A lysine-rich β-strand poses a mixed chemical problem: a partner must satisfy its backbone hydrogen bonds while accommodating flexible positive charges and the hydrophobic residues between them. Such a strand, flanked by helices, formed the site on damage-inducible protein CinA from Alphaproteobacteria. All structures and binding effects were computed, not measured.

Target sequence: MKQLTQSAINLIEICKQKNLKIGTAESCTGGLISSIITSISGSSEVFELGYVTYSNQSKIDLLKVNYRDIQDYGAVSRVVCSQMSSNIISLHPNINLSIAVSGIAGPKSDDTKKEVGLVYVSVSLNKKTLCKEYKFGEIGRDNVRLNTSIEAFEISYELASQL

Starting binder, 75 residues: GIRAYEEKNGVTIYFDDESGIAEAFIEDDDGNIDYFRVEVESIEEAIEAVAEVFDDISPDDDWYFYSEDGNFLRQ

Here is the predicted structure of the unmutated complex.
Amino acid sequence: MKQLTQSAINLIEICKQKNLKIGTAESCTGGLISSIITSISGSSEVFELGYVTYSNQSKIDLLKVNYRDIQDYGAVSRVVCSQMSSNIISLHPNINLSIAVSGIAGPKSDDTKKEVGLVYVSVSLNKKTLCKEYKFGEIGRDNVRLNTSIEAFEISYELASQL
Amino acid sequence: GIRAYEEKNGVTIYFDDESGIAEAFIEDDDGNIDYFRVEVESIEEAIEAVAEVFDDISPDDDWYFYSEDGNFLRQ
């Protein structure tokens, strides 16, 4: 929890410095990323909106994720997760930094080829998109969600710091 | 398009000159693949953009360049 909060504080401060607006698209984290952001004083200066697209259909309807890509690669994939973040930027011209996560928090995997703890974190800054793959393993549902959120903040900070 | 490859860091970059889209795939030490996408005007700009984001990657590394068909072009 201390690392999670500090990572979010660091992200908010650099976004204030760089005049960036944040949008989120959460699946496996269920709103945890946006909840941590909004728990920090001053976050309203940089946080615009968050989606919780927990179902495949909501990813299609709200984030315009390509149906064929969900069919071919699954929702927990680089292809789908990177669309989730990049499509926030195209849908919301006032958002500069978008954070998307998709993964298998457990305790069971709903995909026979994908293990519990597989997570994709995708961050788009304007026209750049960085998507990282994590294999956290069977560390528990809450820990997968926690570690996903930490990595999402760290990647976002790293990308924003390059401006 | 053109492809660039750098073995030390396990980096492959595809550049599509019609769209201006570069896509980089970087293998980490654990076998996970990082993905980076950017709009640029050349494969050289793509390498520079990748190097800006990934500290261990440099434009001065040993890069190999291939055509879309997989034919070696230059080093």
């Amino acid at each position: 929890m201390k690392q999670l909060t500090q990572s979010a504080i660091n992200l908010i401060e650099i976004c204030k410095q760089k005049n960036l607006k944040i949008g989120t698209a959460e699946s496996c984290t269920g709103g945890l990323i946006s909840s941590i952001i909004t728990s920090i004083s001053g976050s309203s200066e940089v946080f615009e909106l968050g989606y919780v697209t927990y179902s495949n259909q909501s990813k299609i309807d709200l984030l315009k994720v390509n149906y064929r890509d969900i069919q071919d690669y699954g929702a927990v994939s680089r292809v789908v997760c990177s669309q989730m973040s990049s499509n926030i930027i195209s849908l919301h011209p006032n958002i500069n930094l978008s954070i998307a996560v998709s993964g298998i928090a457990g305790p069971k995997s709903d995909d026979t080829k994908k293990e519990v703890g597989l997570v994709y974190v995708s961050v788009s800054l304007n026209k750049k998109t960085l998507c990282k793959e994590y294999k956290f393993g069977e560390i528990g549902r809450d820990n997968v969600r926690l570690n996903t959120s930490i990595e999402a903040f760290e990647i976002s900070y790293e990308l924003a710091s390059q401006l | 398009g053109i492809r660039a490859y750098e073995e030390k860091n396990g980096v492959t970059i595809y550049f599509d000159d019609e769209s201006g889209i570069a896509e980089a795939f970087i293998e980490d030490d654990d076998g996970n693949i990082d993905y980076f996408r950017v709009e640029v005007e050349s494969i050289e700009e793509a390498i520079e953009a990748v190097a800006e984001v990934f500290d261990d990657i440099s434009p001065d590394d040993d890069w190999y360049f291939y055509s879309e068909d997989g034919n070696f072009l230059r080093q």

The binder's fourth strand paired with the target's, joining the backbones of binder Y35 and R37 to target C131 and T129. Each trial modified the parent, the best design up to that point.

## Trial 1: F25Y/D34Q

Here F25Y/D34Q sharply lowered predicted binding. In the binder's third strand, Y25 only grazed target R78, where phenylalanine had rested against it. Q34 hydrogen-bonded to target K132 but carried no complementary charge, and binder E39 traded its salt bridge with target K127 for a backbone hydrogen bond. Neither substitution could be blamed individually.

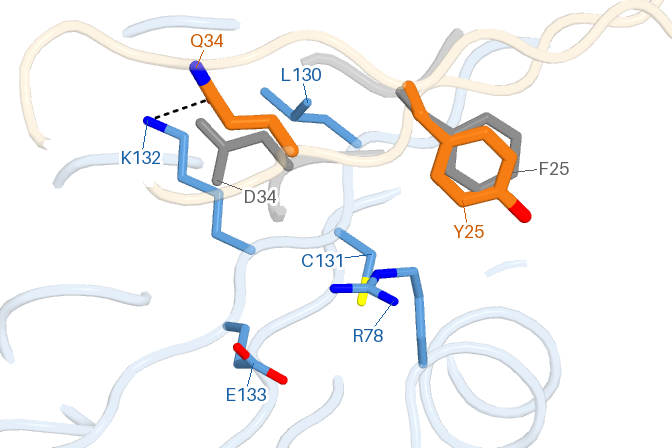
F25Y/D34Q near target R78 and K132, with old side chains gray, new ones orange and target residues blue. These views use one predicted model apiece and draw its polar contacts as dashes; some don't hold up in repeat predictions, and the text doesn't count them.

## Trial 2: F36L

The binder carrying F36L outperformed the parent in predicted binding and replaced it. Leucine, in the pairing strand, kept phenylalanine's contacts with target K128 and L130. The smaller hydrophobe may have fitted better between the lysine's aliphatic stem and the target leucine.

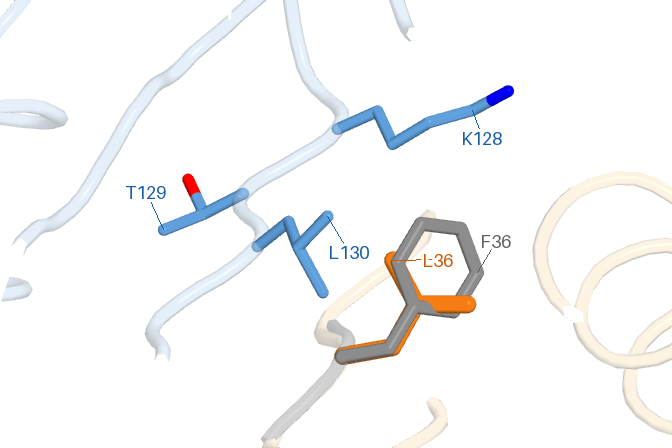
F36L beside target K128, T129 and L130.

## Trial 3: L36K/E39D

With L36K/E39D, the binder was predicted to bind far less readily, and it could not be placed reliably. Lysine would bring positive charge beside target K128 and hydrophobic L130, while the shorter aspartate might not reach target K127. Either could have mattered.

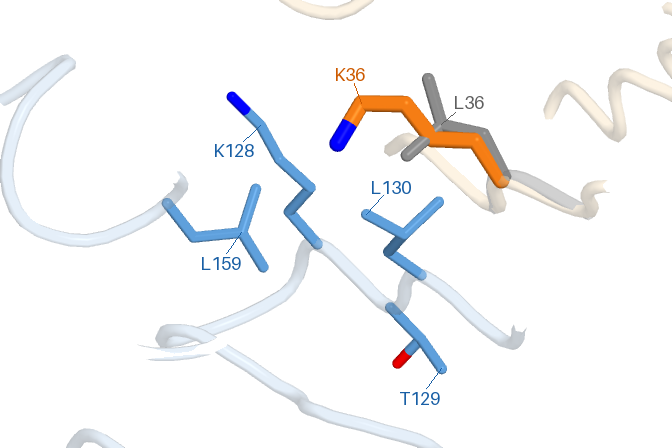
L36K laid onto the parent's pose, near target K128, L130 and L159.

## Trial 4: Y35W/L36W

The Y35W/L36W mutant showed diminished predicted binding. W35 kept the backbone bond to target C131 and added contacts with S82 and T129; W36 reached target T129 and L159. The bulky rings touched more of the target but perhaps crowded the paired strands.

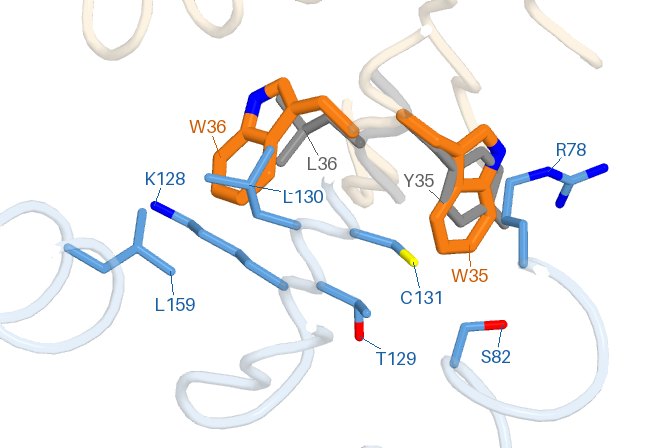
Y35W/L36W among target R78, S82, L130, C131 and L159.

## Trial 5: L36E/V38D

The model suggested that L36E/V38D left affinity far lower than before, with no dependable bound arrangement. Both original residues had leaned on target K128. Acids might seem suited to a lysine, but the loss of nonpolar contact with its stem and with target L130 probably outweighed any attraction.

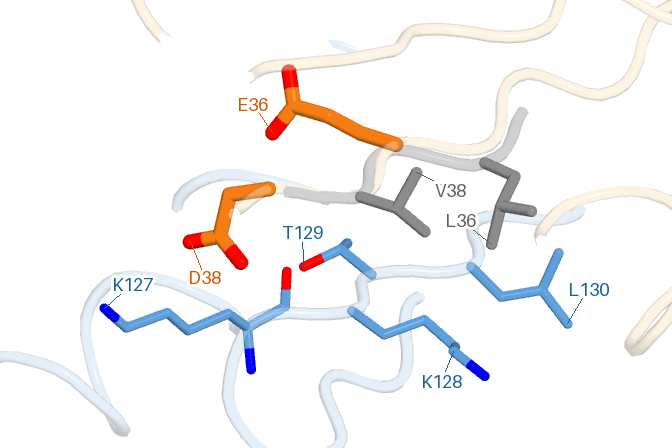
L36E/V38D laid onto the parent's pose, near target K128 and L130.

## Trial 6: Y35L

Here Y35L kept predicted binding about steady, and the parent was retained. Leucine preserved the contact with target R78 and the backbone bond to C131, though it no longer nestled against that cysteine. Binder I33 gained contact with R78, and D34 bonded to the backbone of target E133. The aromatic ring appeared dispensable.

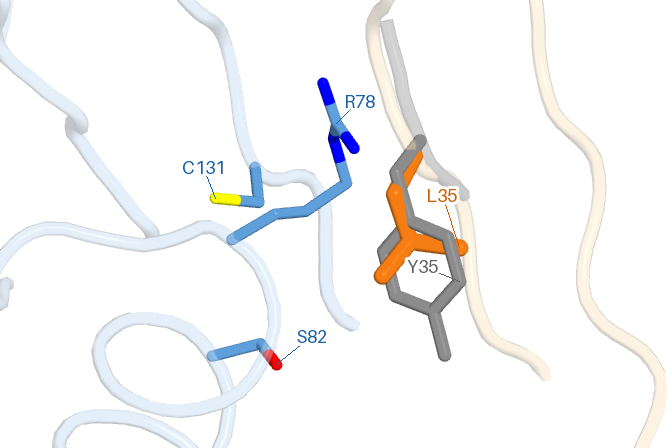
Y35L near target R78, S82 and C131.

## Trial 7: L36F/F54D

The L36F/F54D binder fell far short of the parent in predicted binding. F36 still met target K128 and L130, but D54, in a binder loop, lost phenylalanine's contact with L130. Reversing trial 2 presumably cost something, and removing hydrophobic cover from L130 probably added to it.

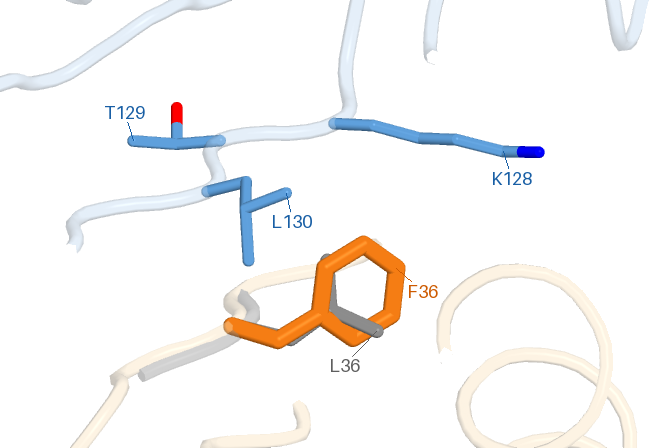
L36F beside target K128, T129 and L130.

## Trial 8: R37V

With R37V, the binder was expected to bind less readily. Valine generally suits β-strands, and the backbone bond to target T129 persisted, so the contacts did not explain the decline.

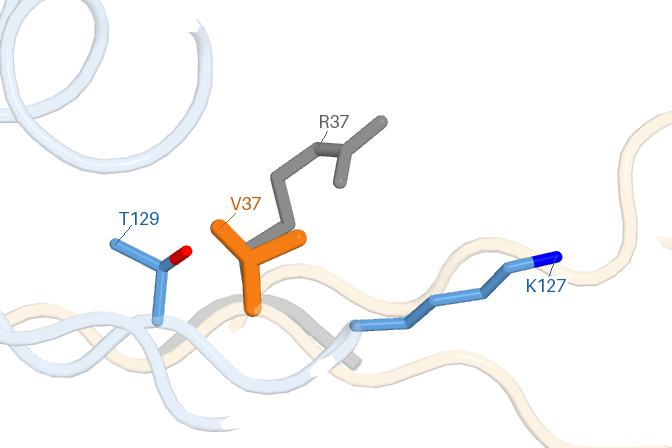
R37V near target K127 and T129.

## Trial 9: D34Y

Predicted binding of the D34Y mutant was greatly diminished, and its placement became uncertain. In the parent, D34 lay against target K132 and formed a salt bridge with it. A large neutral ring could not supply that charge pairing, a likely reason for the loss.

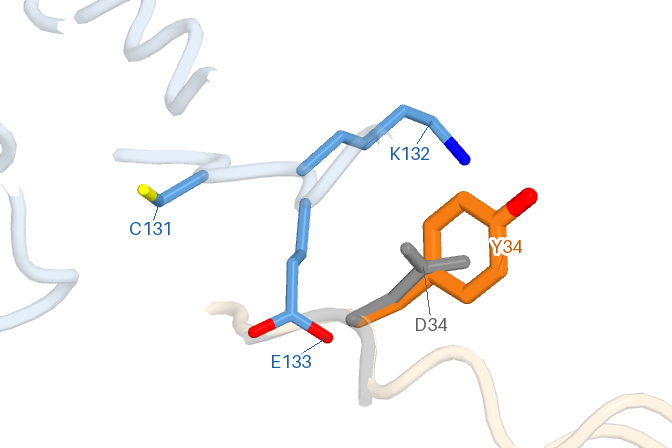
D34Y laid onto the parent's pose, near target C131, K132 and E133.

## Trial 10: V53I

The model put affinity with V53I roughly where it had been, so the parent stayed. This residue in the binder's first helix shifted its contact from target L130 to L159, apparently an even exchange of hydrophobic partners.

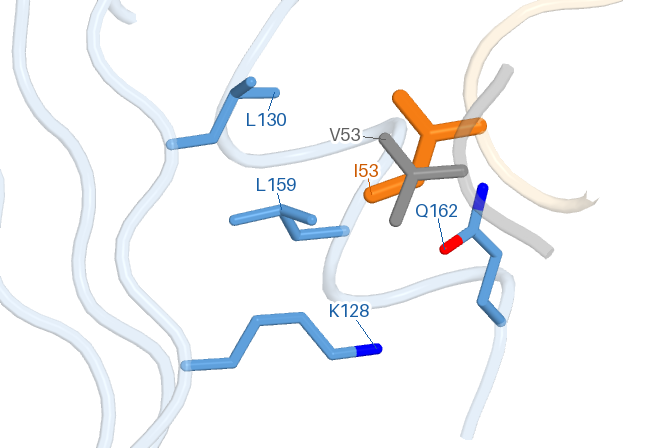
V53I near target K128, L130, L159 and Q162.

## Trial 11: F25W

Here F25W lowered predicted binding. Tryptophan made only glancing contact with target R78, and binder F54 lost target L130. New contacts from binder Y35 to target S82 and from E39 to the K127 backbone did not compensate. The larger ring may have shifted how the binder sat.

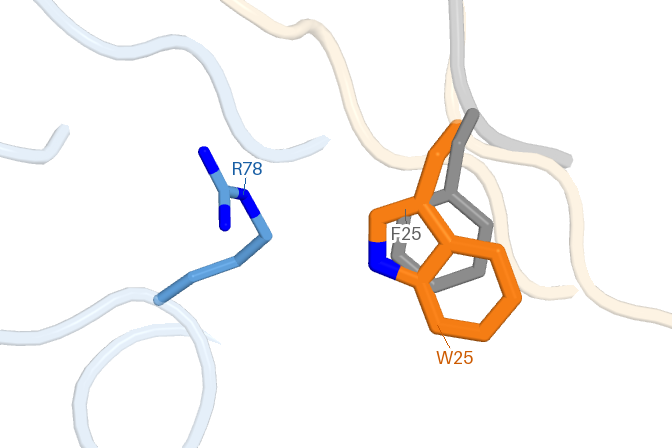
F25W beside target R78.

## Trial 12: I33P

The I33P binder underperformed the parent in predicted binding. Isoleucine, early in the pairing strand, had only brushed target C131 and E133; proline made no lasting contact. Binder L36 also lost target K128, although V53 gained a backbone hydrogen bond to target Q162. Proline's constrained backbone and missing amide hydrogen may have distorted the strand.

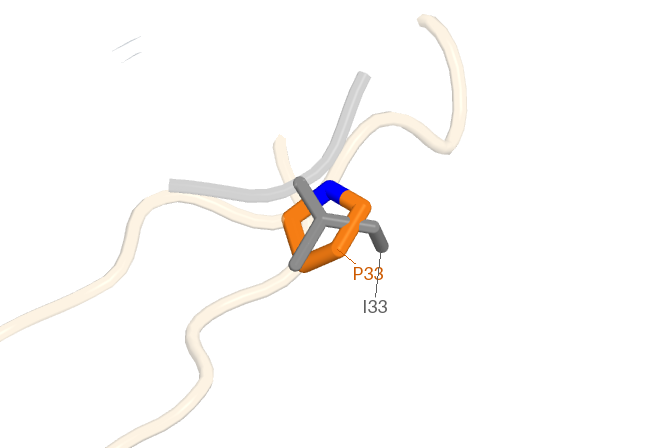
I33P, with no target residue close enough to be drawn.

## Trial 13: D28K/Y35S

With D28K/Y35S, the binder was predicted to bind more readily and became the parent. S35 hydrogen-bonded to target R78 and kept the backbone bond to C131. Binder I33 settled against R78 and bonded to it through its backbone, perhaps using room vacated by tyrosine. In the third strand, where D28 had made no lasting contact, K28 approached target K132, normally an unfavorable pairing. The serine offered the more obvious explanation, but neither substitution was tested alone.

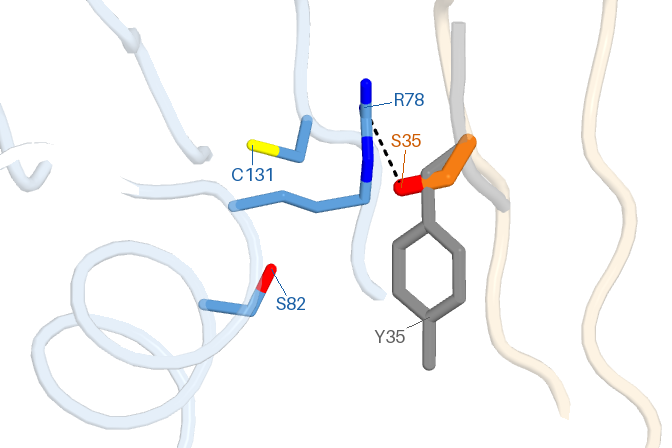
Y35S near target R78, S82 and C131.

## Trial 14: F25A/D34E

Mutant F25A/D34E had much weaker predicted binding. Alanine gave up F25's by now marginal contact with target R78, and binder I33 lost its hold on that arginine. E34 kept the salt bridge to target K132, while K28 no longer sat near that lysine. The longer acid, the missing ring or both may have displaced the strand.

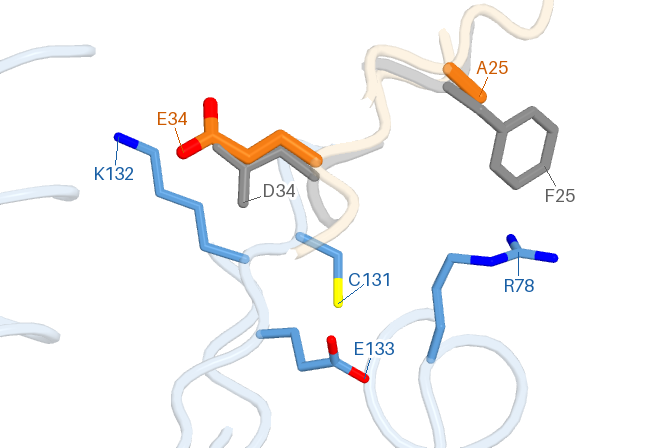
F25A/D34E near target R78, C131, K132 and E133.

## Trial 15: I33W/D34E

The model suggested that I33W/D34E left affinity far below the parent's. W33 only skimmed target E133, losing isoleucine's backbone bonds to it and R78. Binder S35 lost its hydrogen bond to R78 and L36 its contact with target K128, while N32 gained a hydrogen bond to target K135. Again the salt bridge to K132 survived, so it alone seemed insufficient.

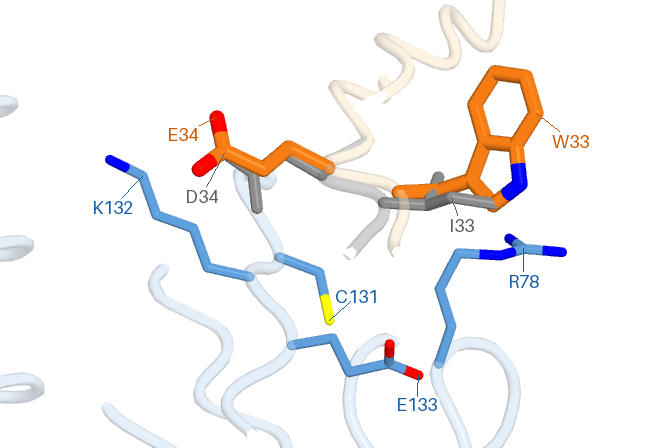
I33W/D34E near target R78, C131, K132 and E133.

## Trial 16: E23D

Here E23D left predicted binding essentially unchanged and was not kept. Neither acid at this third-strand position made lasting contact with the target, consistent with the neutral result.

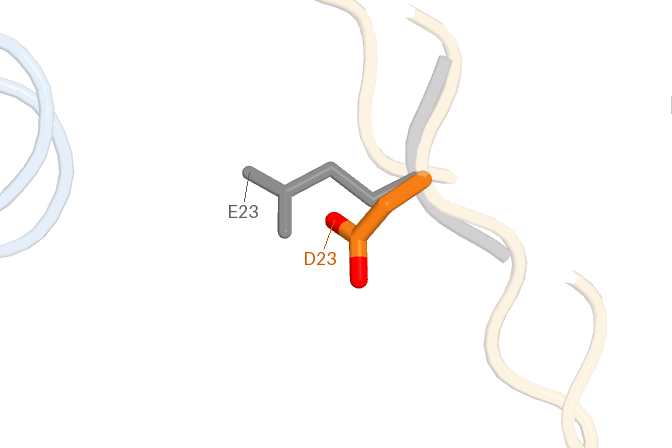
E23D, with no target residue close enough to be drawn.

## The resulting design

The best design came from trial 13 and carried D28K/Y35S/F36L. Its predicted binding was far better than the starting binder's, and its interface was modelled with confidence.

Final sequence: GIRAYEEKNGVTIYFDDESGIAEAFIEKDDGNIDSLRVEVESIEEAIEAVAEVFDDISPDDDWYFYSEDGNFLRQ

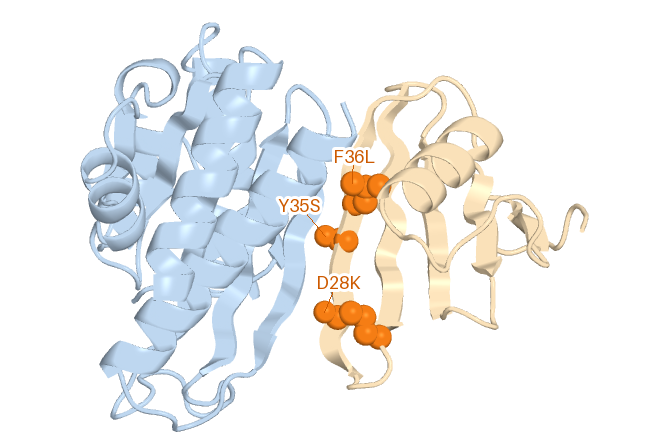
The final complex, with the target pale blue, the binder pale orange and side chains that differ from the start as orange spheres.

## What the target wants

The predictions favored a strand paired through binder positions 35 and 37 with target C131 and T129. On one face, they favored hydrophobic cover for target L130 and the stem of K128, supplied by binder L36, V38, V53 and F54. Leucine was preferred to phenylalanine at 36, and valine or isoleucine served at 53. On the other face, target R78 was met by binder I33 and a small, polar S35, whose benefit was seen only together with K28.

Acids at binder positions 34, 39 and 52 formed salt bridges with target K132, K127 and K128. Aspartate was the safest choice at 34, since every variant replacing it fared much worse, though only tyrosine was tested alone. The predictions also favored keeping F25 and R37. They argued against proline at 33, tryptophan at 25 and, on the evidence of paired substitutions, tryptophan in the pairing strand or charges at 36, 38 and 54.